# A Minibinder on a Polyketide Cyclase / Dehydrase and Lipid Transport Protein from Georgenia

The target is a polyketide cyclase / dehydrase and lipid transport protein from Georgenia, possibly one domain of it.

Target sequence: MASRTLDLPQEWAYAVVTAVRHHGRWIPLTRVDAPARALRAGDDVVGRSALVLVDRMRVTHADPPRELRLVKTGPLLLGEVVITVRPDGPSRAVVDWAEEGVHLRGPLPRRFTAALLRPSLEAMTALALWRIDRSVRRERRRRS

Starting minibinder: MAKKKKFKYKTKKEKYKRIIELVEEFKKLAKKYDKKGSSEKDVERLARRFHKELRDVLKDMSPDVYFAFLALLFSMDPEELEEFIFGLEEE

This is the structural model for those sequences.
């Protein structure tokens, strides 16, 4: 799990972090196909990491501005994504991004592939949140 | 005394061969450990060792690229893996 405080009200922090179609701004060589609106349960999200790794997901729960849940449906990655956003006063919010039980489909035992992927997933999500925070800070300087 | 010296890769071929060895070793050990019911601590130790050895080979890869590469490496049979790895020579 990665966690970060953003200098945005809860609603804006949720909108920024869950606008997954724009994650290519934060994660190099990444493209995400997703609805151009707020995500709702049943929506499909397809990510491509390093331009080759396909990561299909479906939204299982959306409770803006507090929580978004997706399940990874393959072809290689299975598991769950949970993004939660909590207010930290009127102008800040804490974002938690968890990649839960993520493992590889295939003959290798689930707990081994999950353990293999977990440090990389945590690093990747922490980097994404860091870049979002940096972008938010840059935008505030331009407007102040 | 156990050999502690990090392996130094003189050619791209040696580097790529090492990546393939690490992947196949992990697969073999994972199946063996699972069959004998190894603890979660042993599972984590196996994963940490793999990452340490792979990072020594791959140095300076961003977390998102490393994650994608890792997932792909374990999705391939030996022939696909060799073909994928040698395609990286085009860098």
């Amino acid at each position: 799990m990665a966690s970060r405080t953003l200098d945005l009200p809860q609603e804006w922090a949720y909108a920024v972090v869950t606008a997954v179609r724009h994650h290519g701004r934060w994660i190099p060589l990444t493209r995400v196909d997703a609805p151009a609106r707020a995500l709702r349960a049943g929506d499909d999200v397809v990510g491509r990491s390093a331009l080759v790794l396909v990561d299909r997901m479906r939204v299982t729960h959306a409770d803006p501005p507090r929580e978004l849940r997706l399940v990874k449906t393959g072809p290689l990655l299975l598991g769950e994504v949970v993004i939660t956003v909590r207010p930290d006063g009127p102008s800040r919010a804490v974002v938690d991004w968890a990649e839960e039980g993520v493992h590889l489909r295939g003959p290798l035992p689930r707990r081994f592939t999950a353990a293999l992927l977990r440090p990389s997933l945590e690093a990747m999500t922490a980097l994404a949140l860091w870049r979002i925070d940096r972008s938010v800070r840059r935008e505030r300087r331009r407007r102040s | 005394m156990a050999k502690k010296k990090k392996f130094k890769y003189k050619t791209k071929k040696e580097k790529y061969k090492r990546i393939i060895e690490l992947v196949e070793e992990f697969k073999k050990l994972a199946k063996k450990y699972d069959k004998k019911g190894s603890s979660e601590k042993d599972v984590e130790r196996l994963a940490r060792r793999f990452h340490k050895e792979l990072r020594d080979v791959l140095k300076d890869m961003s977390p998102d690229v490393y994650f994608a590469f890792l997932a792909l490496l374990f999705s391939m049979d030996p022939e696909e893996l060799e073909e994928f790895i040698f395609g990286l020579e085009e860098e």

Every structure, contact and binding effect below is a computed prediction, and none has been checked at the bench.

## Binder helices 3 and 1, along target loops and F112

Q: The template is always the best design so far, here the starting one. On binder helix 3, V65 only grazes target L29, a loop residue. What does V65E do?

A: It ranks level with the template, which stays unchanged. E65 now rests against L29. The longer side chain probably reaches the leucine with its carbon chain, while its charge finds no partner there.

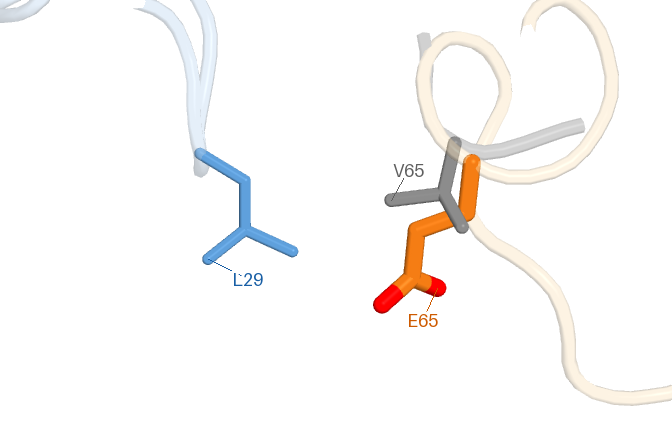
Close-up of V65E near target L29, with the old side chain gray, the new one orange and the target blue. Here and below, any dashes link polar atoms that lie close in one sampled model; only those that persist from model to model count as bonds in the text.

Q: Two edits come together. A30E is on binder helix 1, where A30 sits against target F112. D64L is on helix 3, where D64 touches target I27, P28 and M124. How does the pair fare?

A: This design ranks far worse, and neither edit is kept. Its predicted pose is too uncertain to read contacts from, so the structure explains little. A charge facing the aromatic F112 is a plausible problem, but the two edits are never separated.

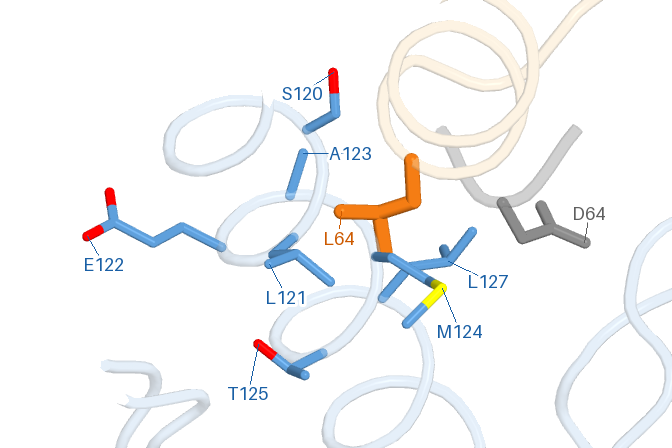
Close-up of D64L laid onto the earlier design's pose, near target residues including L121, M124 and L127.

Q: K27, on binder helix 1, lies against target L108 in a loop. What happens with K27D, which reverses the charge?

A: No real change is predicted, and the template keeps K27. D27 still touches L108, while binder F26 and F74 also reach that leucine. Since L108 is uncharged, the sign of the charge here probably matters little.

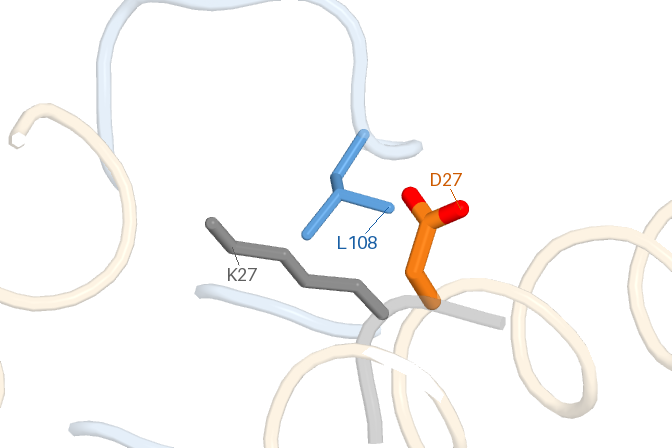
Close-up of K27D beside target L108.

## The R111 loop, the F67 pocket and target F112

Q: G37D is in the loop between binder helices 1 and 2, where G37 comes only loosely near target R111. F67L is on helix 3, where F67 fills a pocket of target L53, L77, L117, S120, L121 and M124. What does the pair do?

A: It performs on par with the template, so neither edit is carried forward. D37 remains only loosely near R111. L67 gives up L53 and L77 but holds the other four, perhaps because leucine is greasy enough for most of the pocket.

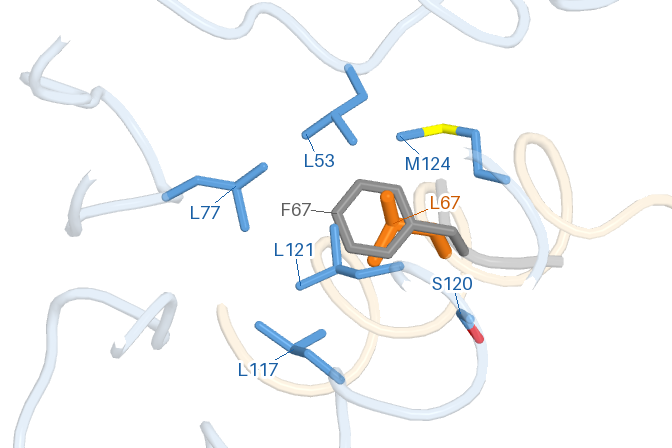
Close-up of F67L among target residues including L53, L77, L117 and M124.

Q: Y33, on binder helix 1, packs against target F112, and Y66, on helix 3, against target S120. What do Y33L and Y66F do together?

A: The pair is predicted to boost binding, and both edits enter the template. L33 still covers F112, while F66 scarcely meets S120. Binder H51 gives up a hydrogen bond to the backbone of target L116 and now touches P119. Both edits remove a hydroxyl, which may suit a largely greasy surface, but their shares of the gain are unknown.

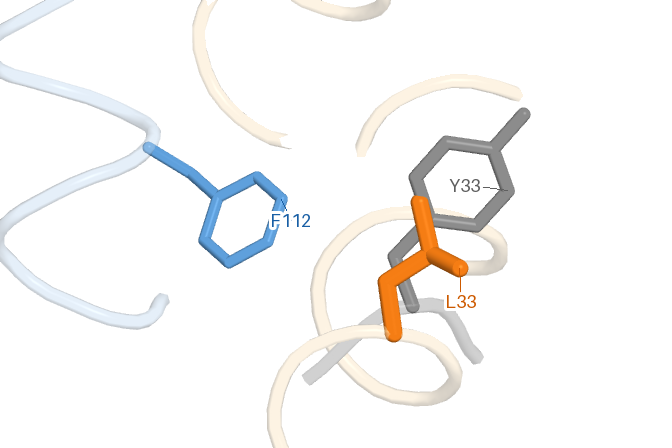
Close-up of Y33L against target F112.

Q: Two more edits fall on binder helix 3. V65P replaces a residue that just brushes target L29, and F74M replaces a ring resting on target L116. What is the effect?

A: This design underperforms the template in silico and is set aside. P65 makes only slight contact with L29 and A50. M74 touches L104, L108 and L116, more residues than the ring did, so contacts alone don't explain the loss. Proline often disturbs helices, which may contribute, but the edits are not isolated.

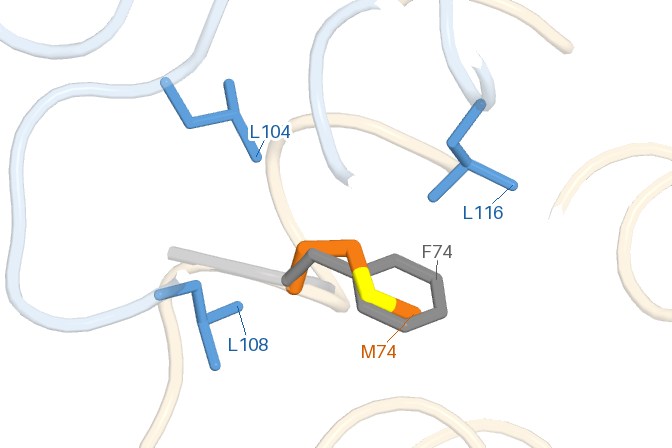
Close-up of F74M near target L104, L108 and L116.

## Binder helix 2 and the charged pairs

Q: On binder helix 2, E44 forms a salt bridge with target R118 and L46 packs on target F112. What do E44D and L46Y do?

A: They leave the ranking essentially where it was, and the template keeps E44 and L46. D44 retains the salt bridge and Y46 still covers F112, though binder S38 loses its hydrogen bond to target R111. Keeping the negative charge and the F112 contact probably accounts for the small effect.

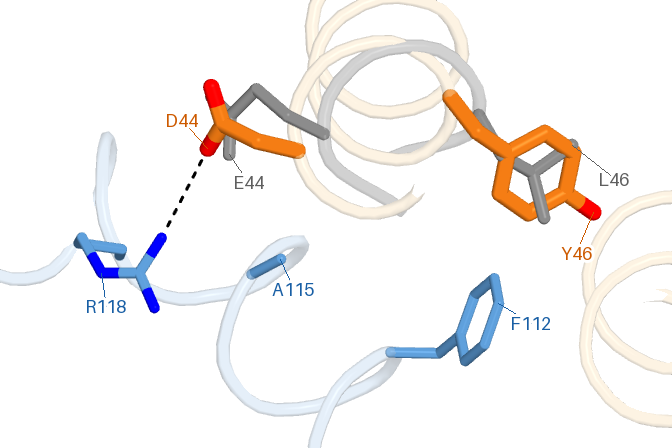
Close-up of E44D and L46Y near target F112, A115 and R118.

Q: D34, on binder helix 1, forms a salt bridge with target R111 and touches target P109 and F112. What does D34E, with the same charge on a longer side chain, do?

A: The two designs are hard to tell apart, and D34 stays in the template. E34 keeps the salt bridge and P109 but leaves F112. The preserved charge opposite arginine is the likely reason so little changes.

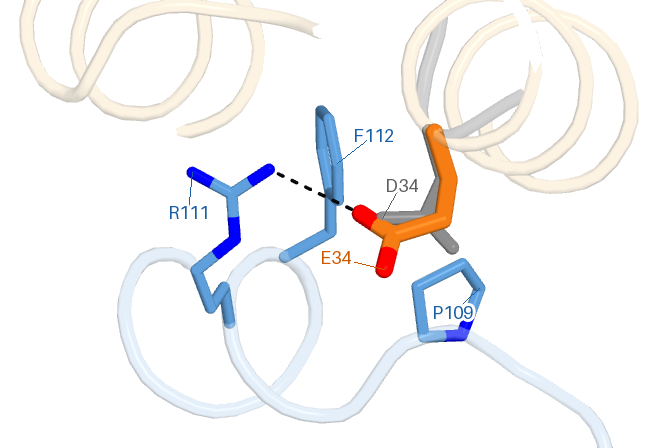
Close-up of D34E near target P109, R111 and F112.

## Around L108, L29 and L117

Q: K27S shortens the helix 1 side chain that lies on target L108. V65W puts a large ring on helix 3 where V65 only skims target L29. How does this design compare?

A: It is expected to reduce affinity, and the template is unchanged. S27 hardly reaches L108, while W65 packs on target A50 and V52. S38 also loses its hydrogen bond to R111, and D64 its contact with M124. Tryptophan's bulk may disturb its surroundings, but the contacts cannot divide the loss between the edits.

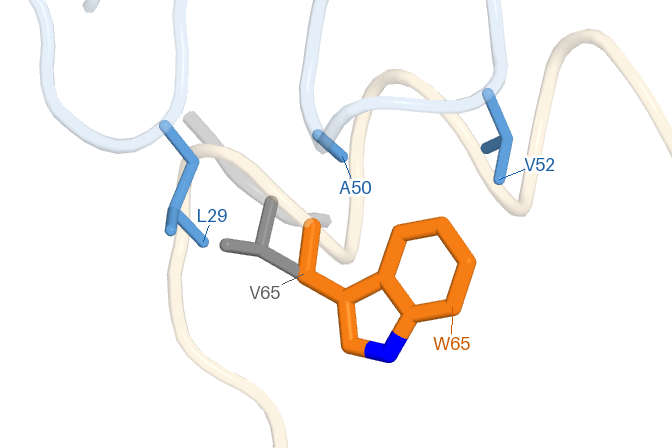
Close-up of V65W near target L29, A50 and V52.

Q: L70, on binder helix 3, packs on target L117. What does L70F do on its own?

A: It ranks worse, so L70 remains. F70 touches both L116 and L117, but neighboring binder A71 no longer meets target L53. The larger ring may be too bulky for this spot, even though it gains a contact of its own.

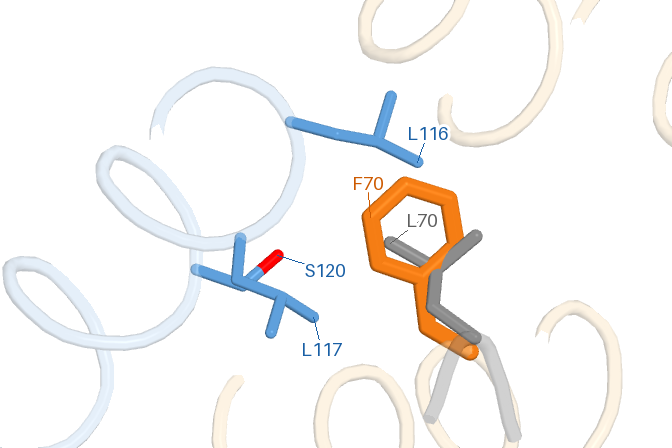
Close-up of L70F near target L116, L117 and S120.

Q: K31, on binder helix 1, lies on target L108. What does K31R do?

A: It makes no appreciable difference, and the lysine is retained. R31 still packs on L108. Both side chains are long and positively charged, which probably makes them interchangeable here.

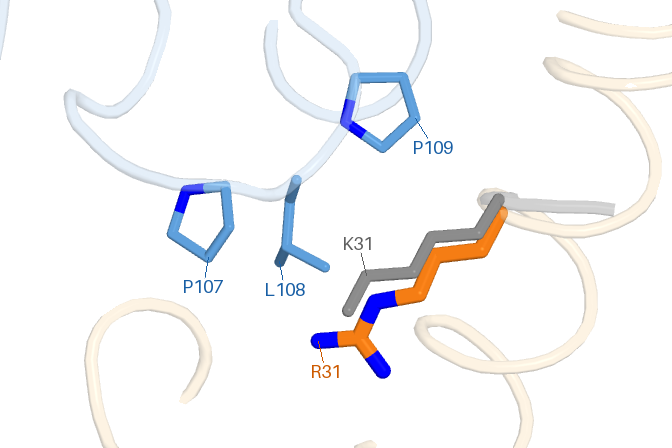
Close-up of K31R near target P107, L108 and P109.

## H51, F74 and the F67 pocket

Q: H51, on binder helix 2, packs on target L116 and P119 and hydrogen-bonds to S120. F74, on helix 3, packs on target L116. What do H51D and F74A do together?

A: This design is predicted to diminish binding by a wide margin, and neither edit is kept. D51 has no lasting contact with the target, and A74 merely grazes L104 and L108. Losing a broad ring from a greasy patch is a likely part of the cause, though H51D may share it.

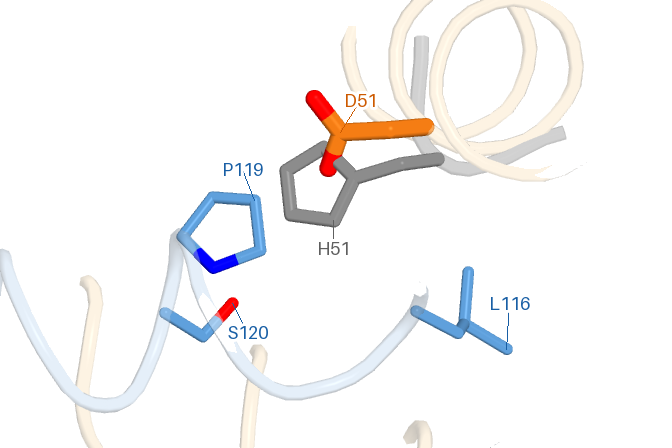
Close-up of H51D near target L116, P119 and S120.

Q: F67L returns, this time alone. In the current template, F67 touches target L77, L117, S120, L121 and M124. What follows?

A: The ranking holds steady, and F67 stays. L67 loses L77 but keeps the other four contacts. This agrees with the earlier paired design: a leucine seems greasy enough to stand in for the ring.

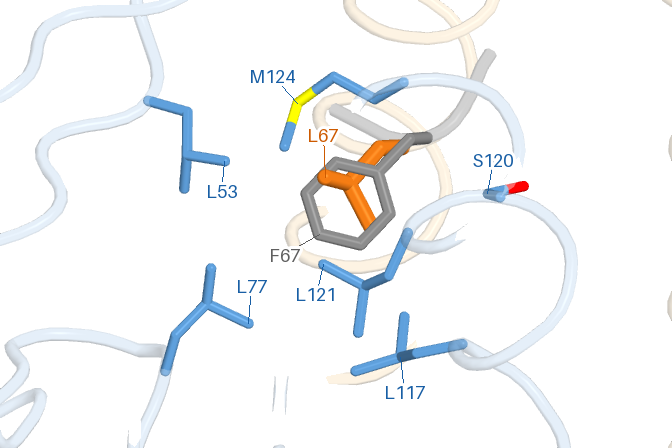
Close-up of F67L among target residues including L77, L117, S120 and M124.

Q: What if the ring stays and gains a hydroxyl, as in F67Y?

A: Again the result is roughly even, and the template is not altered. Y67 keeps L117, S120, L121 and M124, losing only L77. The retained aromatic ring probably offsets any cost of the added polar group.

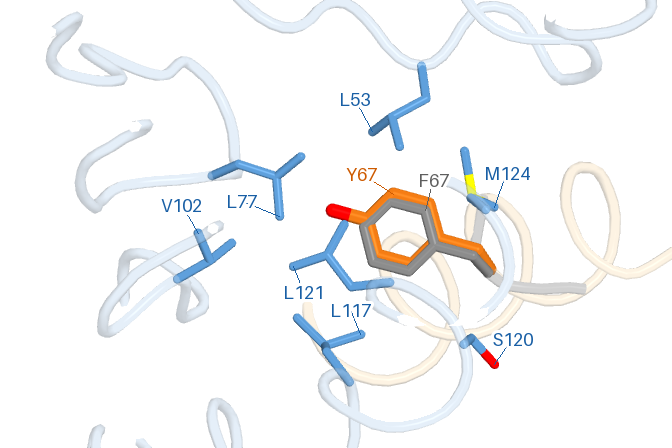
Close-up of F67Y among target residues including L77, V102, L117 and M124.

## Helix ends, P28, M124 and L116

Q: F26, on binder helix 1, packs on target F112 and L116. P63, on helix 3, lightly touches target S120 and M124. What do F26Y and P63A do?

A: They match the template without improving on it, so neither is adopted. Y26 keeps both contacts and its side chain hydrogen-bonds to the backbone of F112, while A63 packs on A123. S38 loses its hydrogen bond to R111, which may offset the new one.

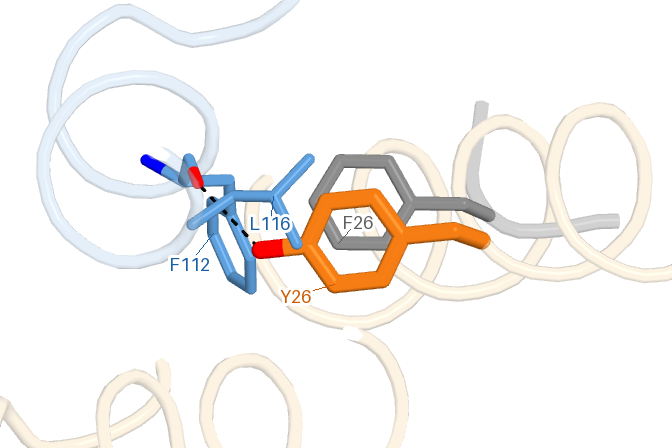
Close-up of F26Y near target F112 and L116.

Q: D64, on binder helix 3, touches target P28 and M124. What does D64G, which removes the side chain, do alone?

A: It outperforms the template in silico, and G64 is carried forward. G64 itself makes only faint contact with M124, but binder P63 now packs on M124 and V65 on L29. Removing a negative charge from beside uncharged proline and methionine is the likely benefit.

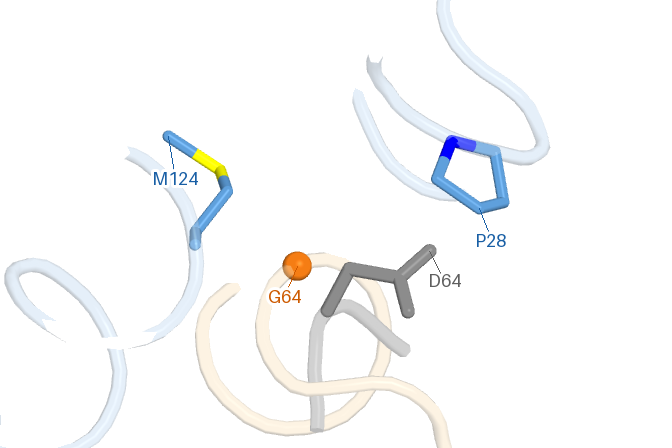
Close-up of D64G near target P28 and M124.

Q: S39, in the loop after binder helix 1, comes only slightly near target R111, and F74 on helix 3 packs on target L116. What do S39D and F74S do?

A: This design ranks far worse, and the template stands. D39 gets no closer to R111, and binder E40 loses its salt bridge to that arginine. S74 makes only weak contact with L104, L108 and L116. A small polar group is probably a poor replacement for the ring, though S39D is not ruled out as a contributor.

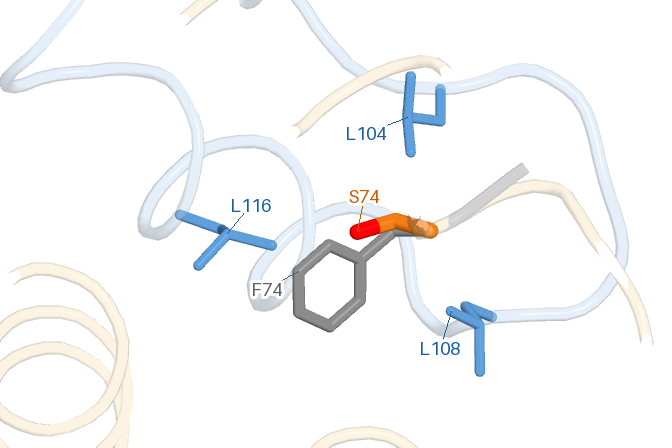
Close-up of F74S near target L104, L108 and L116.

## The whole interface

The best design overall carries Y33L, Y66F and D64G, and it ranks far better than the starting one.

Final minibinder: MAKKKKFKYKTKKEKYKRIIELVEEFKKLAKKLDKKGSSEKDVERLARRFHKELRDVLKDMSPGVFFAFLALLFSMDPEELEEFIFGLEEE

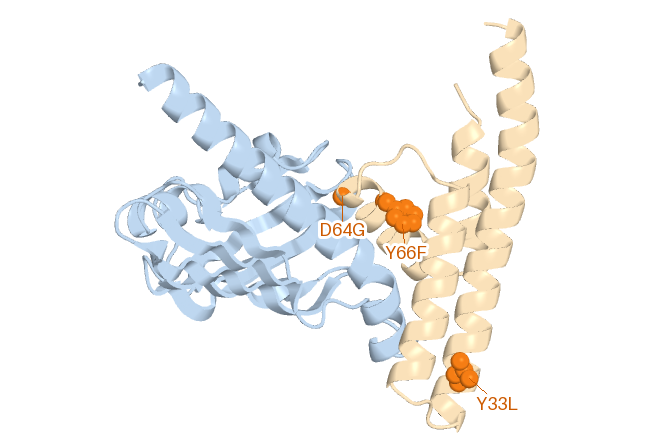
The whole final complex, with the target pale blue, the binder pale orange and the side chains that differ from the start as orange spheres.

## What this target wants from a binder

The predictions favor a greasy face with a charged rim. On binder helix 1, F26 and L33 cover target F112, and small A30 fits beside it. A glutamate at 30 is best avoided, though it was tried only alongside D64L. On helix 2, L46 also covers F112, and tyrosine there does no clear harm in a paired design.

At the rim, target R111 favors negative partners: D34 or E34, and E40. An acid at 44 can likewise pair with target R118. Positions 27 and 31, over target L108, are more forgiving: K27D and K31R both change little.

On helix 3, position 67 needs a greasy or aromatic side chain, and phenylalanine, leucine and tyrosine rank alike. Position 70 favors leucine over the larger phenylalanine. Position 74 seems to want its phenylalanine: methionine, alanine and serine all appear in weaker designs, though always with a second edit. Position 64 does better without aspartate's charge, and glycine is the replacement with support. At 65, glutamate is tolerated, while proline and tryptophan appear only in weaker pairs.

Contact counting is a poor guide by itself. F70 touches more of the target and still ranks worse, while G64 touches less and ranks better.